Biochemist: A tryptophan sits in a loop at the binding site of our target, a DUF192 domain-containing protein from Advenella. The binder is an antibody Fv.

The target sequence is: MTAARVSVPGSAVANVALQIRGHALTAEVADTDPLRASGLMHRRTLAPDHGMLFVFPDDQQRCFWMKNTLIPLSIAFIDKHGTIVALDDMQPLSEASHCSGAQARYALEVNRGWFHRHSIRVGDNIRAVLPDSLPIARDGLPATQQ

The starting design is: VH: QVQLVQSGAEVKKPGSSVKVSCKASGGTGLKNYVSWVRQAPGQGLEWMGWIYPFGGITNYAQKFQGRVIITADESSNTAYMELNSLKSEDTAVYYCAKEGDNVSRYWPDKYIHGFPIWGQGTMVTVSS VL: DIVLTQTPLSLPVSLGDQASISCRSSQSLVDKLGINLLHWYLQKPGQSPKLLIYKASNRFSGVPDRFSGSGSGTDFTLKISRVEAEDLGVYFCSQSFNANRITFGAGTKLELK

Modelled complex:
């Protein structure tokens, strides 16, 4: 099955239901370059138990900053197996670098403190709920074509 | 497309203050950083500071720290620059300039940086 | 602060000439993504500055392709392949590598001989 032959405009946003240590979270899915680039910029609020899941087409160290981002956020960097490899808290509008330190296929942003309040730590697994697999980037090439 | 329109020219005495307005119209309004840049007659460009309008977060060049106050009013899409304790060397054209709205949250990525949008400038003359 | 040194400060040309303007930075302007955070502006007489080139080599929308930018790290160049009358004015480089302390070069005046 060829997963990524079609380019998708950056304006379409879907949601995914996630669970992490038994806690539910609804995340907007940023799975194209325009969606990932915008992220949660310019948003004034993020509902409790809501976030954004950044879905990358490959495994690389990822770095984020809070330029143009008003909501205080926490970030989890997640490998291709759904395992959290790094957690960090981020200050609104800060240009400080927040990097995974390891290869990450995903990043998950939530309201700052959400991971701490739910006792979520590095090594915990993130699971999608129906479908039970994490999303694949819409703008990536299939692995067999690299 | 966003346009920036500034308030008119002003003549001020030394020791006084000036407040220049910069109204954004069209496009995304004031959705991104707004910088103030000045240019003394026959001289180059000098960055004074910026504001991020949502939340009112500011950063000022060290030279102007303590004398400049940059504010924004989101409801009117207007940014303001106030410069206090004016001296004759503050005679200059004052520009507001806006960064683009499409900067990336993460890297590796590419976005436009710099000032794609400028106001028309406001001449401030400080003389006794 | 990051110092940007432009050379020459004045560049007399005839219409149709090639022109080349240098901007050298006191430190590297490459960010963690490998992107050079140096930009070029043109200020025509009596006008506000206008963005020409962003991130060292990218032409801004509506800028003619006779303008090109190149360079990396500390050394940057703006070239005009065939100068036209509308290109006369002062060219500034600017860095946003330190977004909390944005700076400009002193400018290069492109003028007729």
């Amino acid at each position: 099955m060829t997963a990524a032959r079609v380019s998708v405009p950056g304006s379409a946003v879907a949601n995914v239901a996630l669970q992490i240590r038994g806690h539910a979270l609804t995340a907007e899915v940023a799975d194209t370059d325009p969606l990932r680039a915008s992220g949660l910029m310019h948003r004034r609020t993020l509902a409790p138990d809501h976030g954004m899941l950044f879905v990358f087409p490959d495994d690389q160290q990822r770095c984020f900053w809070m330029k143009n981002t008003l909501i205080p956020l926490s970030i989890a960097f997640i490998d291709k197996h759904g395992t959290i490899v790094a957690l960090d808290d981020m200050q609104p509008l800060s240009e400080a670098s927040h990097c995974s330190g390891a290869q990450a296929r995903y990043a998950l942003e939530v309201n700052r403190g959400w991971f701490h309040r739910h006792s979520i730590r590095v090594g915990d697994n993130i699971r999608a709920v129906l479908p039970d697999s994490l999303p694949i980037a819409r703008d990536g090439l299939p692995a067999t074509q690299q | 497309q966003v346009q920036l329109v500034q308030s008119g020219a002003e003549v001020k005495k030394p020791g006084s203050s000036v407040k220049v307005s910069c109204k954004a119209s069209g496009g995304t309004g004031l959705k991104n950083y707004v910088s103030w840049v000045r240019q003394a007659p026959g001289q180059g460009l000098e960055w004074m500071g910026w504001i991020y309008p949502f939340g009112g977060i500011t950063n000022y060049a060290q030279k102007f720290q303590g004398r400049v106050i940059i504010t924004a009013d989101e409801s009117s899409n207007t940014a303001y620059m106030e410069l206090n304790s004016l001296k004759s060397e503050d005679t200059a054209v004052y520009y507001c300039a806006k960064e683009g709205d499409n900067v990336s949250r993460y890297w590796p990525d590419k976005y436009i940086h710099g000032f794609p949008i400028w106001g028309q400038g406001t001449m401030v003359t400080v003389s006794s | 602060d990051i110092v940007l040194t432009q050379t020459p400060l004045s560049l007399p040309v005839s219409l149709g000439d090639q022109a080349s303007i240098s901007c050298r930075s006191s430190q590297s302007l490459v960010d963690k993504l490998g992107i050079n955070l140096l930009h070029w502006y043109l200020q025509k007489p009596g006008q506000s500055p206008k963005l020409l080139i962003y991130k060292a080599s990218n032409r801004f929308s509506g800028v003619p392709d006779r303008f090109s930018g190149s360079g990396s790290g500390t050394d940057f160049t703006l070239k005009i392949s065939r100068v036209e009358a509308e290109d006369l004015g002062v060219y500034f480089c600017s860095q946003s590598f330190n977004a909390n302390r944005i700076t400009f070069g002193a400018g290069t005046k492109l003028e007729l001989k």

Structural biologist: That is Trp65. Target residues take no prefix, while H: and L: mark the antibody's heavy and light chains, each numbered sequentially. Every structure and binding verdict here comes from computation, not measurement. Each candidate is built on the best design so far, the template, and compared with it.

Biochemist: In the first heavy and light loops, H:Asn32 hydrogen-bonds to Asn68 and L:Lys32 rests on Ser97. Does H:p.Asn32Thr/L:p.Lys32Asp strengthen or weaken the complex?

Structural biologist: Weakens it, by prediction, and no reliable binding geometry emerges. The shorter threonine may miss Asn68, but the charge reversal could equally be responsible.

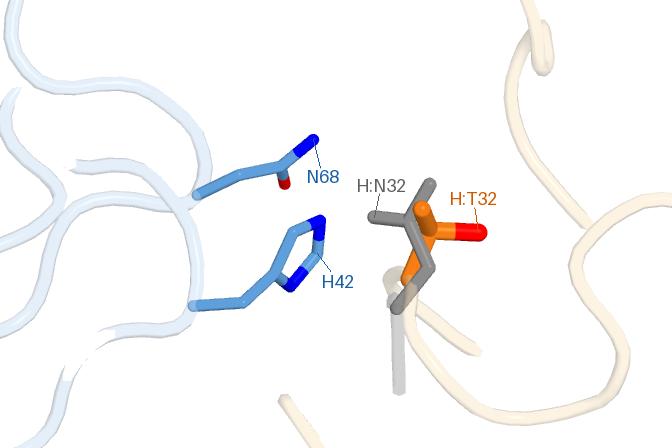
H:p.Asn32Thr beside His42 and Asn68, with the old side chain gray, the new one orange and target residues blue. Only one of the repeated predictions is pictured each time, with dashes for its possible hydrogen bonds; the text counts only contacts that most of the models share.

Biochemist: In CDR-H3, H:Val103 touches Met41, Lys67 and Asn68, and H:Ser104 touches Ala37 and bonds through backbone to Trp65. H:Arg105 lies against Met41 and Phe64, hydrogen-bonds to Ala37, Trp65 and Thr69, and pairs with Glu109. Evaluate H:p.Val103Leu/H:p.Ser104Glu/H:p.Arg105Trp: better, worse or equivalent?

Structural biologist: A worse predicted binder, with an uncertain placement. Tryptophan cannot reproduce arginine's salt bridge, a plausible cause, though its neighbours change too.

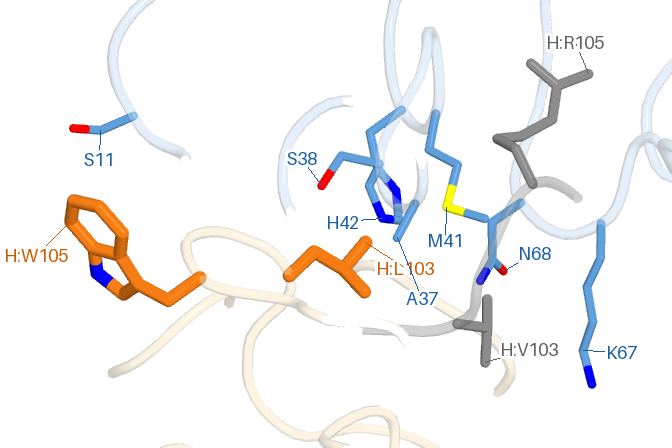
H:p.Arg105Trp and H:p.Val103Leu laid onto the template's pose, near Ala37, Met41, Lys67 and Asn68.

Biochemist: H:Trp107, further along that loop, makes a backbone-to-backbone hydrogen bond with Cys63. After H:p.Trp107Asp, does binding go down?

Structural biologist: No, predicted binding rises greatly, and this becomes the template. Aspartate keeps the same bond, so the contacts don't explain the gain. Perhaps a small polar residue suits a position where the big ring found nothing to grip.

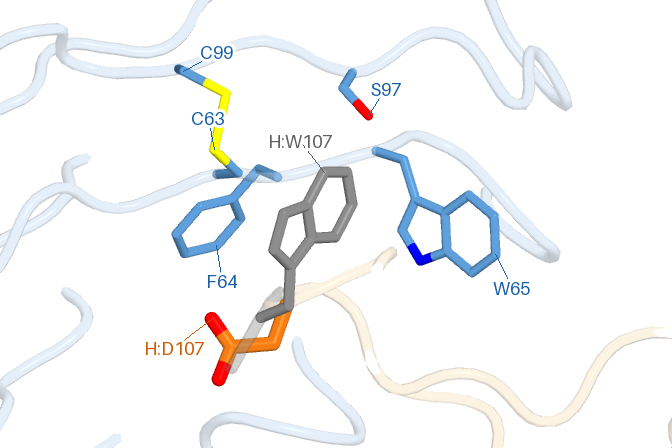
H:p.Trp107Asp near Cys63, Phe64 and Trp65.

Biochemist: H:Ser104 meets Ala37 and Trp65. H:Tyr106 hydrogen-bonds to Asp33 and nestles against Arg36, Ala37, Phe56 and Phe64, while H:Tyr111 leans on Trp65 and Lys67. What would you anticipate from H:p.Ser104Leu/H:p.Tyr106Val/H:p.Tyr111Met?

Structural biologist: A steep predicted decline, without a trustworthy model of the complex. Losing the tyrosines probably costs broad ring surfaces and the bond to Asp33, but I can't apportion blame.

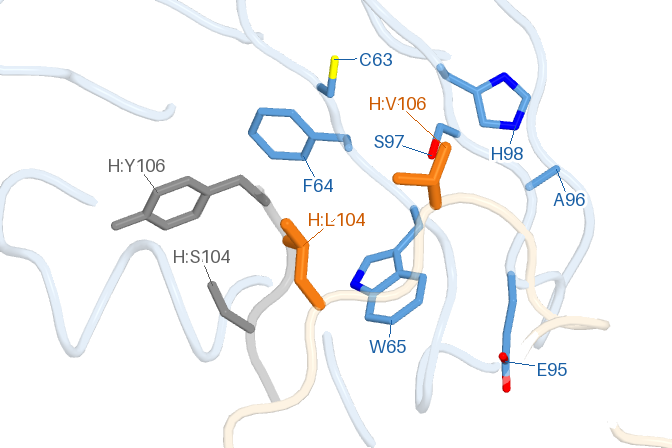
H:p.Tyr106Val and H:p.Ser104Leu laid onto the template's pose, with Cys63, Phe64 and Trp65.

Biochemist: H:His113 in CDR-H3 grazes Trp65, and L:Leu33 in CDR-L1 sits against Ser97. Does H:p.His113Gln/L:p.Leu33Glu weaken or strengthen the association?

Structural biologist: It is predicted to weaken it greatly. Glutamine brushes Trp65 and Glu95, glutamate still meets Ser97, and H:Lys31 even gains contact with His42. Extra negative charge facing a loop that carries Glu95 may be unwelcome, but that is only inference.

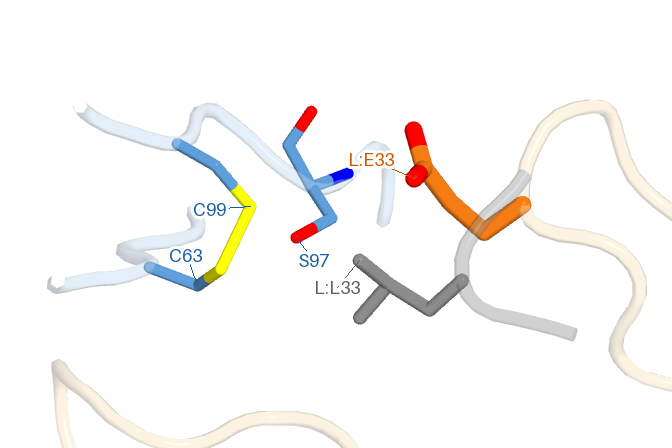
L:p.Leu33Glu near Cys63, Ser97 and Cys99.

Biochemist: In this template, H:Phe54 of CDR-H2 contacts His42. H:Pro116 in CDR-H3 and L:Ile35 in CDR-L1 have no lasting target contact. Does H:p.Phe54Val/H:p.Pro116Val/L:p.Ile35Leu strengthen or weaken the complex?

Structural biologist: Strengthens it in the prediction, so all three carry forward. Valine touches both His42 and Leu70, H:Tyr52 settles against His42, and H:His113 against Trp65. A compact hydrophobic group may fit better here, although the other replacements, still away from the target, could help by reshaping loops.

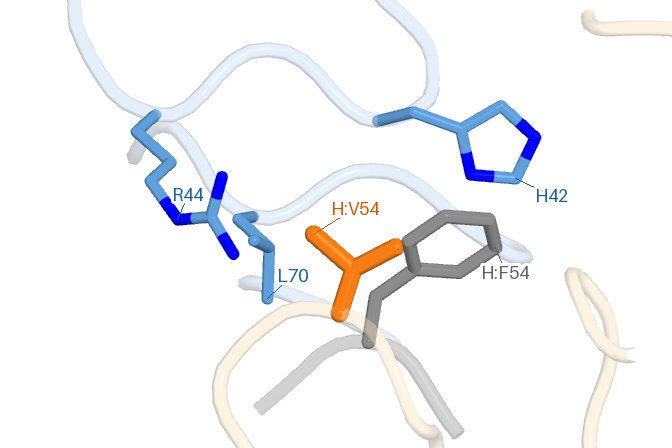
H:p.Phe54Val among His42, Arg44 and Leu70.

Biochemist: H:Lys31 in CDR-H1 lies on His42, and L:Leu33 on Ser97. How do you rate H:p.Lys31Gln/L:p.Leu33Phe: better, worse or equivalent?

Structural biologist: A far worse predicted binder. Glutamine adds hydrogen bonds with His42 and Asn68, and phenylalanine retains Ser97, but H:Tyr52 loses its packing on His42 and H:His113 on Trp65. New hydrogen bonds need not pay for disturbed packing, and either replacement could be at fault.

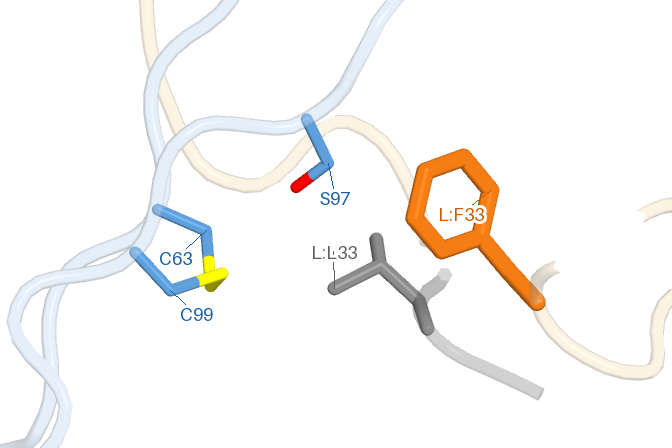
L:p.Leu33Phe near Cys63, Ser97 and Cys99.

Biochemist: H:Val54 touches His42 and Leu70. H:Glu99 in CDR-H3 forms a salt bridge with Lys67, though close to Glu95, and L:Lys32 skims Ser97. With H:p.Val54Ala/H:p.Glu99His/L:p.Lys32Ser, does binding drop?

Structural biologist: Yes, predicted binding drops sharply. Alanine only brushes Arg44, histidine hardly reaches Lys67 or Glu95, and the framework salt bridge from H:Glu74 to Arg44 disappears. Serine bonds to the Ser97 backbone, apparently too little to offset the lost packing and charge pairing.

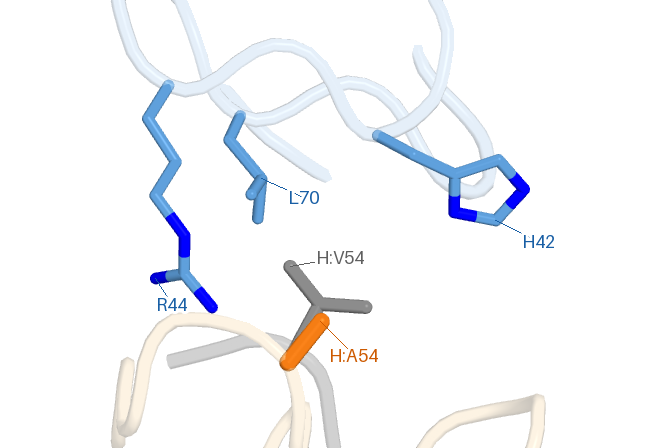
H:p.Val54Ala among His42, Arg44 and Leu70.

Biochemist: H:Ile57 in CDR-H2 rests on Leu93. What outcome would you expect from H:p.Ile57Trp?

Structural biologist: A large computed decline. Tryptophan still meets Leu93, while H:Tyr52 gains a hydrogen bond to Asn68 and loses packing on His42. The bulky ring may unsettle its neighbours in this version of the loop.

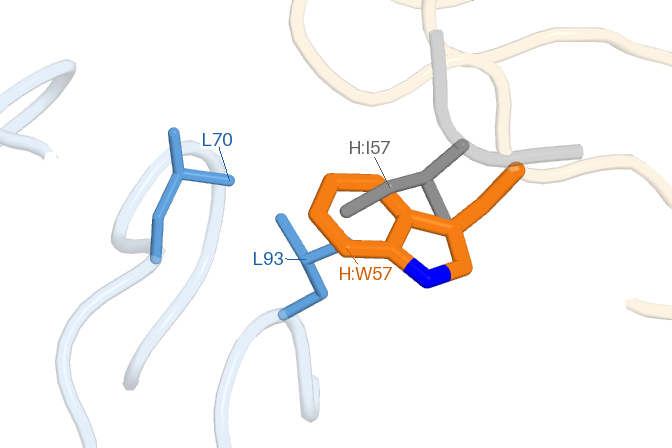
H:p.Ile57Trp beside Leu70 and Leu93.

Biochemist: H:Tyr52 hydrogen-bonds to His42 and the Asn68 backbone, and also lies against Leu70 and Leu93. H:Asp107 bonds to Cys63, and H:Tyr111 covers Trp65 and Lys67. Does H:p.Tyr52Trp/H:p.Asp107Ile/H:p.Tyr111Asp weaken or strengthen the association?

Structural biologist: Weakens it severely in the modelling, leaving no dependable pose. Tryptophan lacks tyrosine's hydroxyl, aspartate offers Trp65 little surface, and isoleucine makes H:107 hydrophobic again. Any of these might contribute.

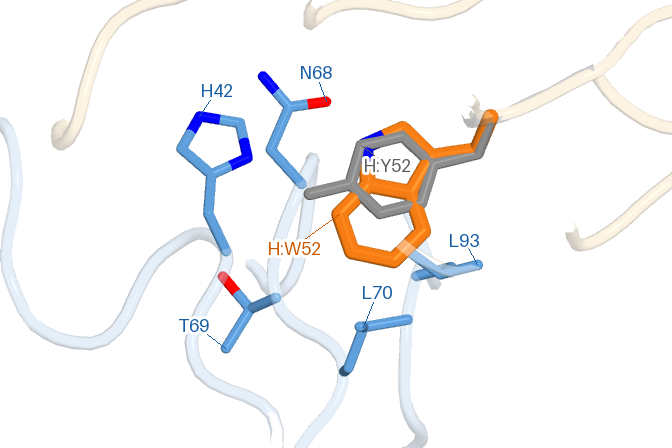
H:p.Tyr52Trp laid onto the template's pose, near His42, Asn68, Leu70 and Leu93.

Biochemist: H:Gly29 in CDR-H1 makes no consistent contact with the target. Does H:p.Gly29Ser strengthen or weaken the complex?

Structural biologist: Neither, as predicted, and the template stays. Serine also remains clear of the target, so the loop seems to tolerate a small side chain here.

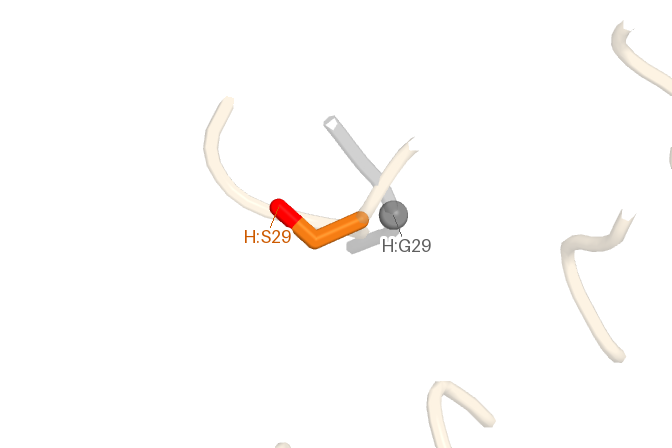
H:p.Gly29Ser, with no target residue close enough to draw.

Biochemist: Back to H:Ile57, against Leu93. Evaluate H:p.Ile57Phe: better, worse or equivalent?

Structural biologist: A much worse binder by computation. Phenylalanine reaches Leu70 as well as Leu93, yet H:Tyr52 loses packing on His42 and H:His113 on Trp65. In this setting, the ring may gain local contact at the expense of overall fit.

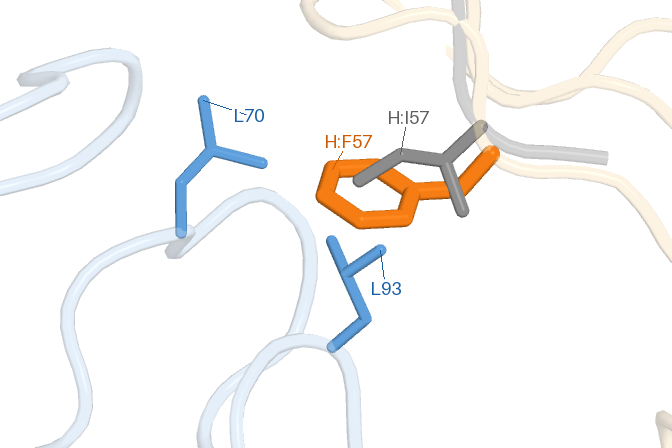
H:p.Ile57Phe beside Leu70 and Leu93.

Biochemist: H:Ser104 touches Ala37 and bonds through backbone to Trp65, on which H:His113 also rests. After H:p.Ser104Pro/H:p.His113Tyr, does binding go down?

Structural biologist: Yes, predicted binding falls a long way. Proline keeps the bond but loses Ala37, and tyrosine stays on Trp65. H:Val103 picks up Asn68 and H:Arg105 picks up Gly39, so the loop seems to shift, perhaps under proline's backbone constraint. The contacts hardly explain so large a loss.

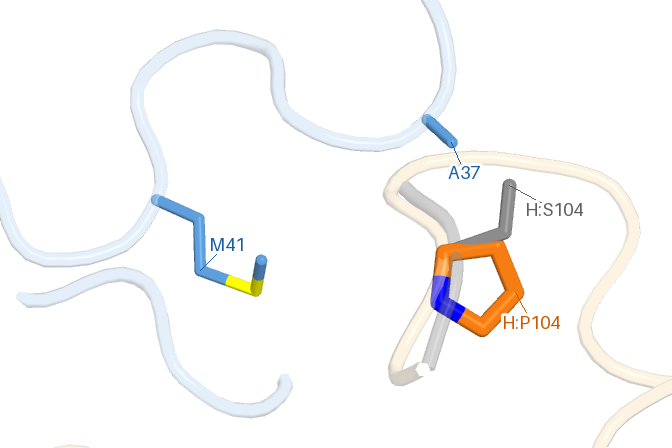
H:p.Ser104Pro near Ala37 and Met41.

Biochemist: H:Lys31 contacts His42, H:Ile57 contacts Leu93, and H:Pro108 in CDR-H3 fits against Cys63 and Trp65. What do you anticipate for H:p.Lys31Glu/H:p.Ile57Tyr/H:p.Pro108Tyr?

Structural biologist: A major predicted decline, and the binder can't be placed with confidence. Removing proline may loosen the loop beside Trp65, but the reversed charge and the ring at H:57 are suspects too.

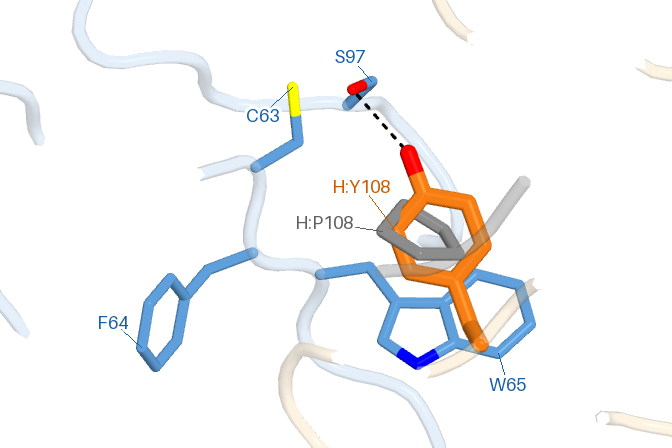
H:p.Pro108Tyr near Cys63, Phe64, Trp65 and Ser97.

Biochemist: H:Tyr106 bonds to Asp33 amid Arg36, Ala37, Phe56 and Phe64, and H:Pro108 adjoins Cys63 and Trp65. Does H:p.Tyr106Arg/H:p.Pro108Thr weaken or strengthen the association?

Structural biologist: It is expected to weaken it greatly, again with no convincing pose. Arginine could in principle pair with Asp33, but would bring positive charge toward Arg36 and a largely hydrophobic patch. Threonine also gives up proline's rigidity, so the cause remains open.

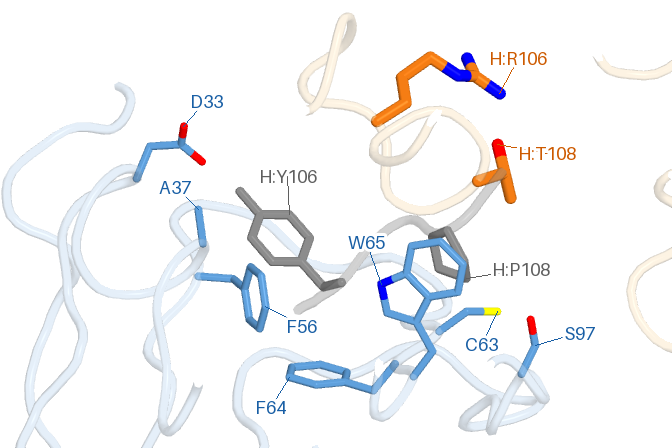
H:p.Tyr106Arg and H:p.Pro108Thr laid onto the template's pose, near Asp33, Phe56, Phe64 and Trp65.

Biochemist: H:Tyr33 in CDR-H1 only grazes Lys67, Asn68 and Leu93. H:Val54 meets His42 and Leu70, and H:Ile57 meets Leu93. Does H:p.Tyr33Gly/H:p.Val54Thr/H:p.Ile57Phe strengthen or weaken the complex?

Structural biologist: Neither, according to the prediction, so the template stands. Glycine has no stable contact, threonine touches Arg44 and Leu70, and phenylalanine spans Leu70 and Leu93. That phenylalanine was very costly alone, so its companions appear to compensate, perhaps because removing the tyrosine frees space.

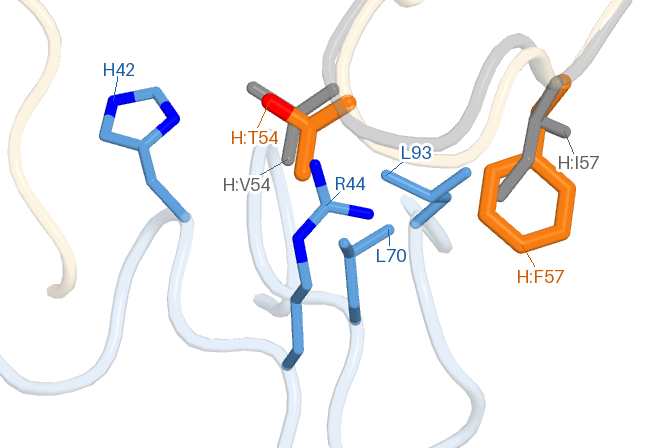
H:p.Val54Thr and H:p.Ile57Phe near His42, Arg44, Leu70 and Leu93.

Biochemist: H:Tyr33 has those same faint contacts, and H:Gly100 in CDR-H3 has none that persist. Is H:p.Tyr33Lys/H:p.Gly100Ser better, worse or equivalent?

Structural biologist: A better predicted binder, and the new template. Lysine forms a salt bridge with Glu95, despite approaching the like-charged Lys67, and H:Asn32 gains a hydrogen bond to His42. The charge pair is a plausible reason, though serine, which stays off the target, might steady the loop.

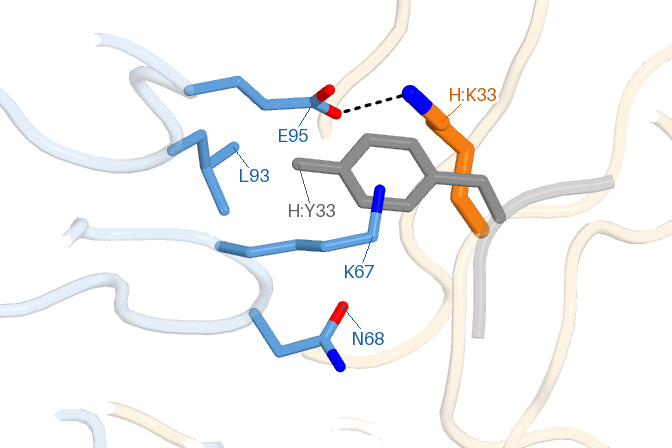
H:p.Tyr33Lys among Lys67, Asn68, Leu93 and Glu95.

Biochemist: Which design comes out best overall?

Structural biologist: That one, with a confidently modelled interface and far better predicted binding than the start. It carries H:p.Tyr33Lys/H:p.Phe54Val/H:p.Gly100Ser/H:p.Trp107Asp/H:p.Pro116Val/L:p.Ile35Leu.

Its sequence is: VH: QVQLVQSGAEVKKPGSSVKVSCKASGGTGLKNKVSWVRQAPGQGLEWMGWIYPVGGITNYAQKFQGRVIITADESSNTAYMELNSLKSEDTAVYYCAKESDNVSRYDPDKYIHGFVIWGQGTMVTVSS VL: DIVLTQTPLSLPVSLGDQASISCRSSQSLVDKLGLNLLHWYLQKPGQSPKLLIYKASNRFSGVPDRFSGSGSGTDFTLKISRVEAEDLGVYFCSQSFNANRITFGAGTKLELK

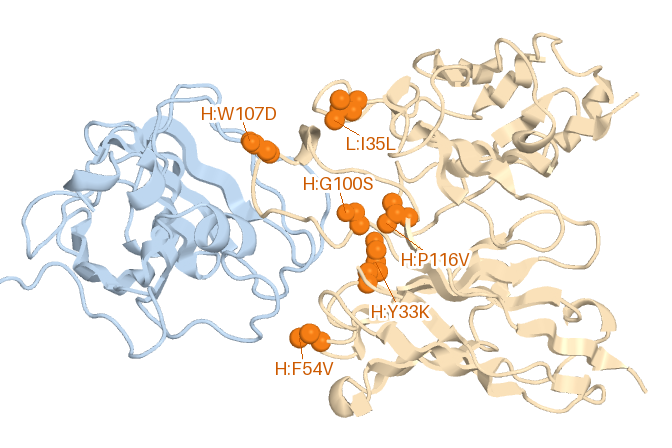
The whole final complex, with the target pale blue, the binder pale orange and side chains that differ from the start as orange spheres.

Biochemist: So what does this target want from a binder?

Structural biologist: The predictions favor a CDR-H3 that follows the backbone from Cys63 to Trp65. It has serine at H:104, arginine at H:105 reaching Glu109, tyrosine at H:106 between Asp33 and the phenylalanines, and proline at H:108 and tyrosine at H:111 against Trp65. These were only replaced in combinations, so their individual worth is inferred. The clearest isolated gain is aspartate in place of tryptophan at H:107.

Around His42, Asn68, Leu70 and Leu93, they favor asparagine at H:32, tyrosine at H:52, and compact branched residues at H:54 and H:57. Lys67 and Glu95 are matched by opposite charges, glutamate at H:99 and lysine at H:33, while leucine at L:33 covers Ser97.

They argue against stripping the CDR-H3 arginine or tyrosines, against a large ring at H:57 without accompanying changes, and against assuming that an extra contact means a better fit.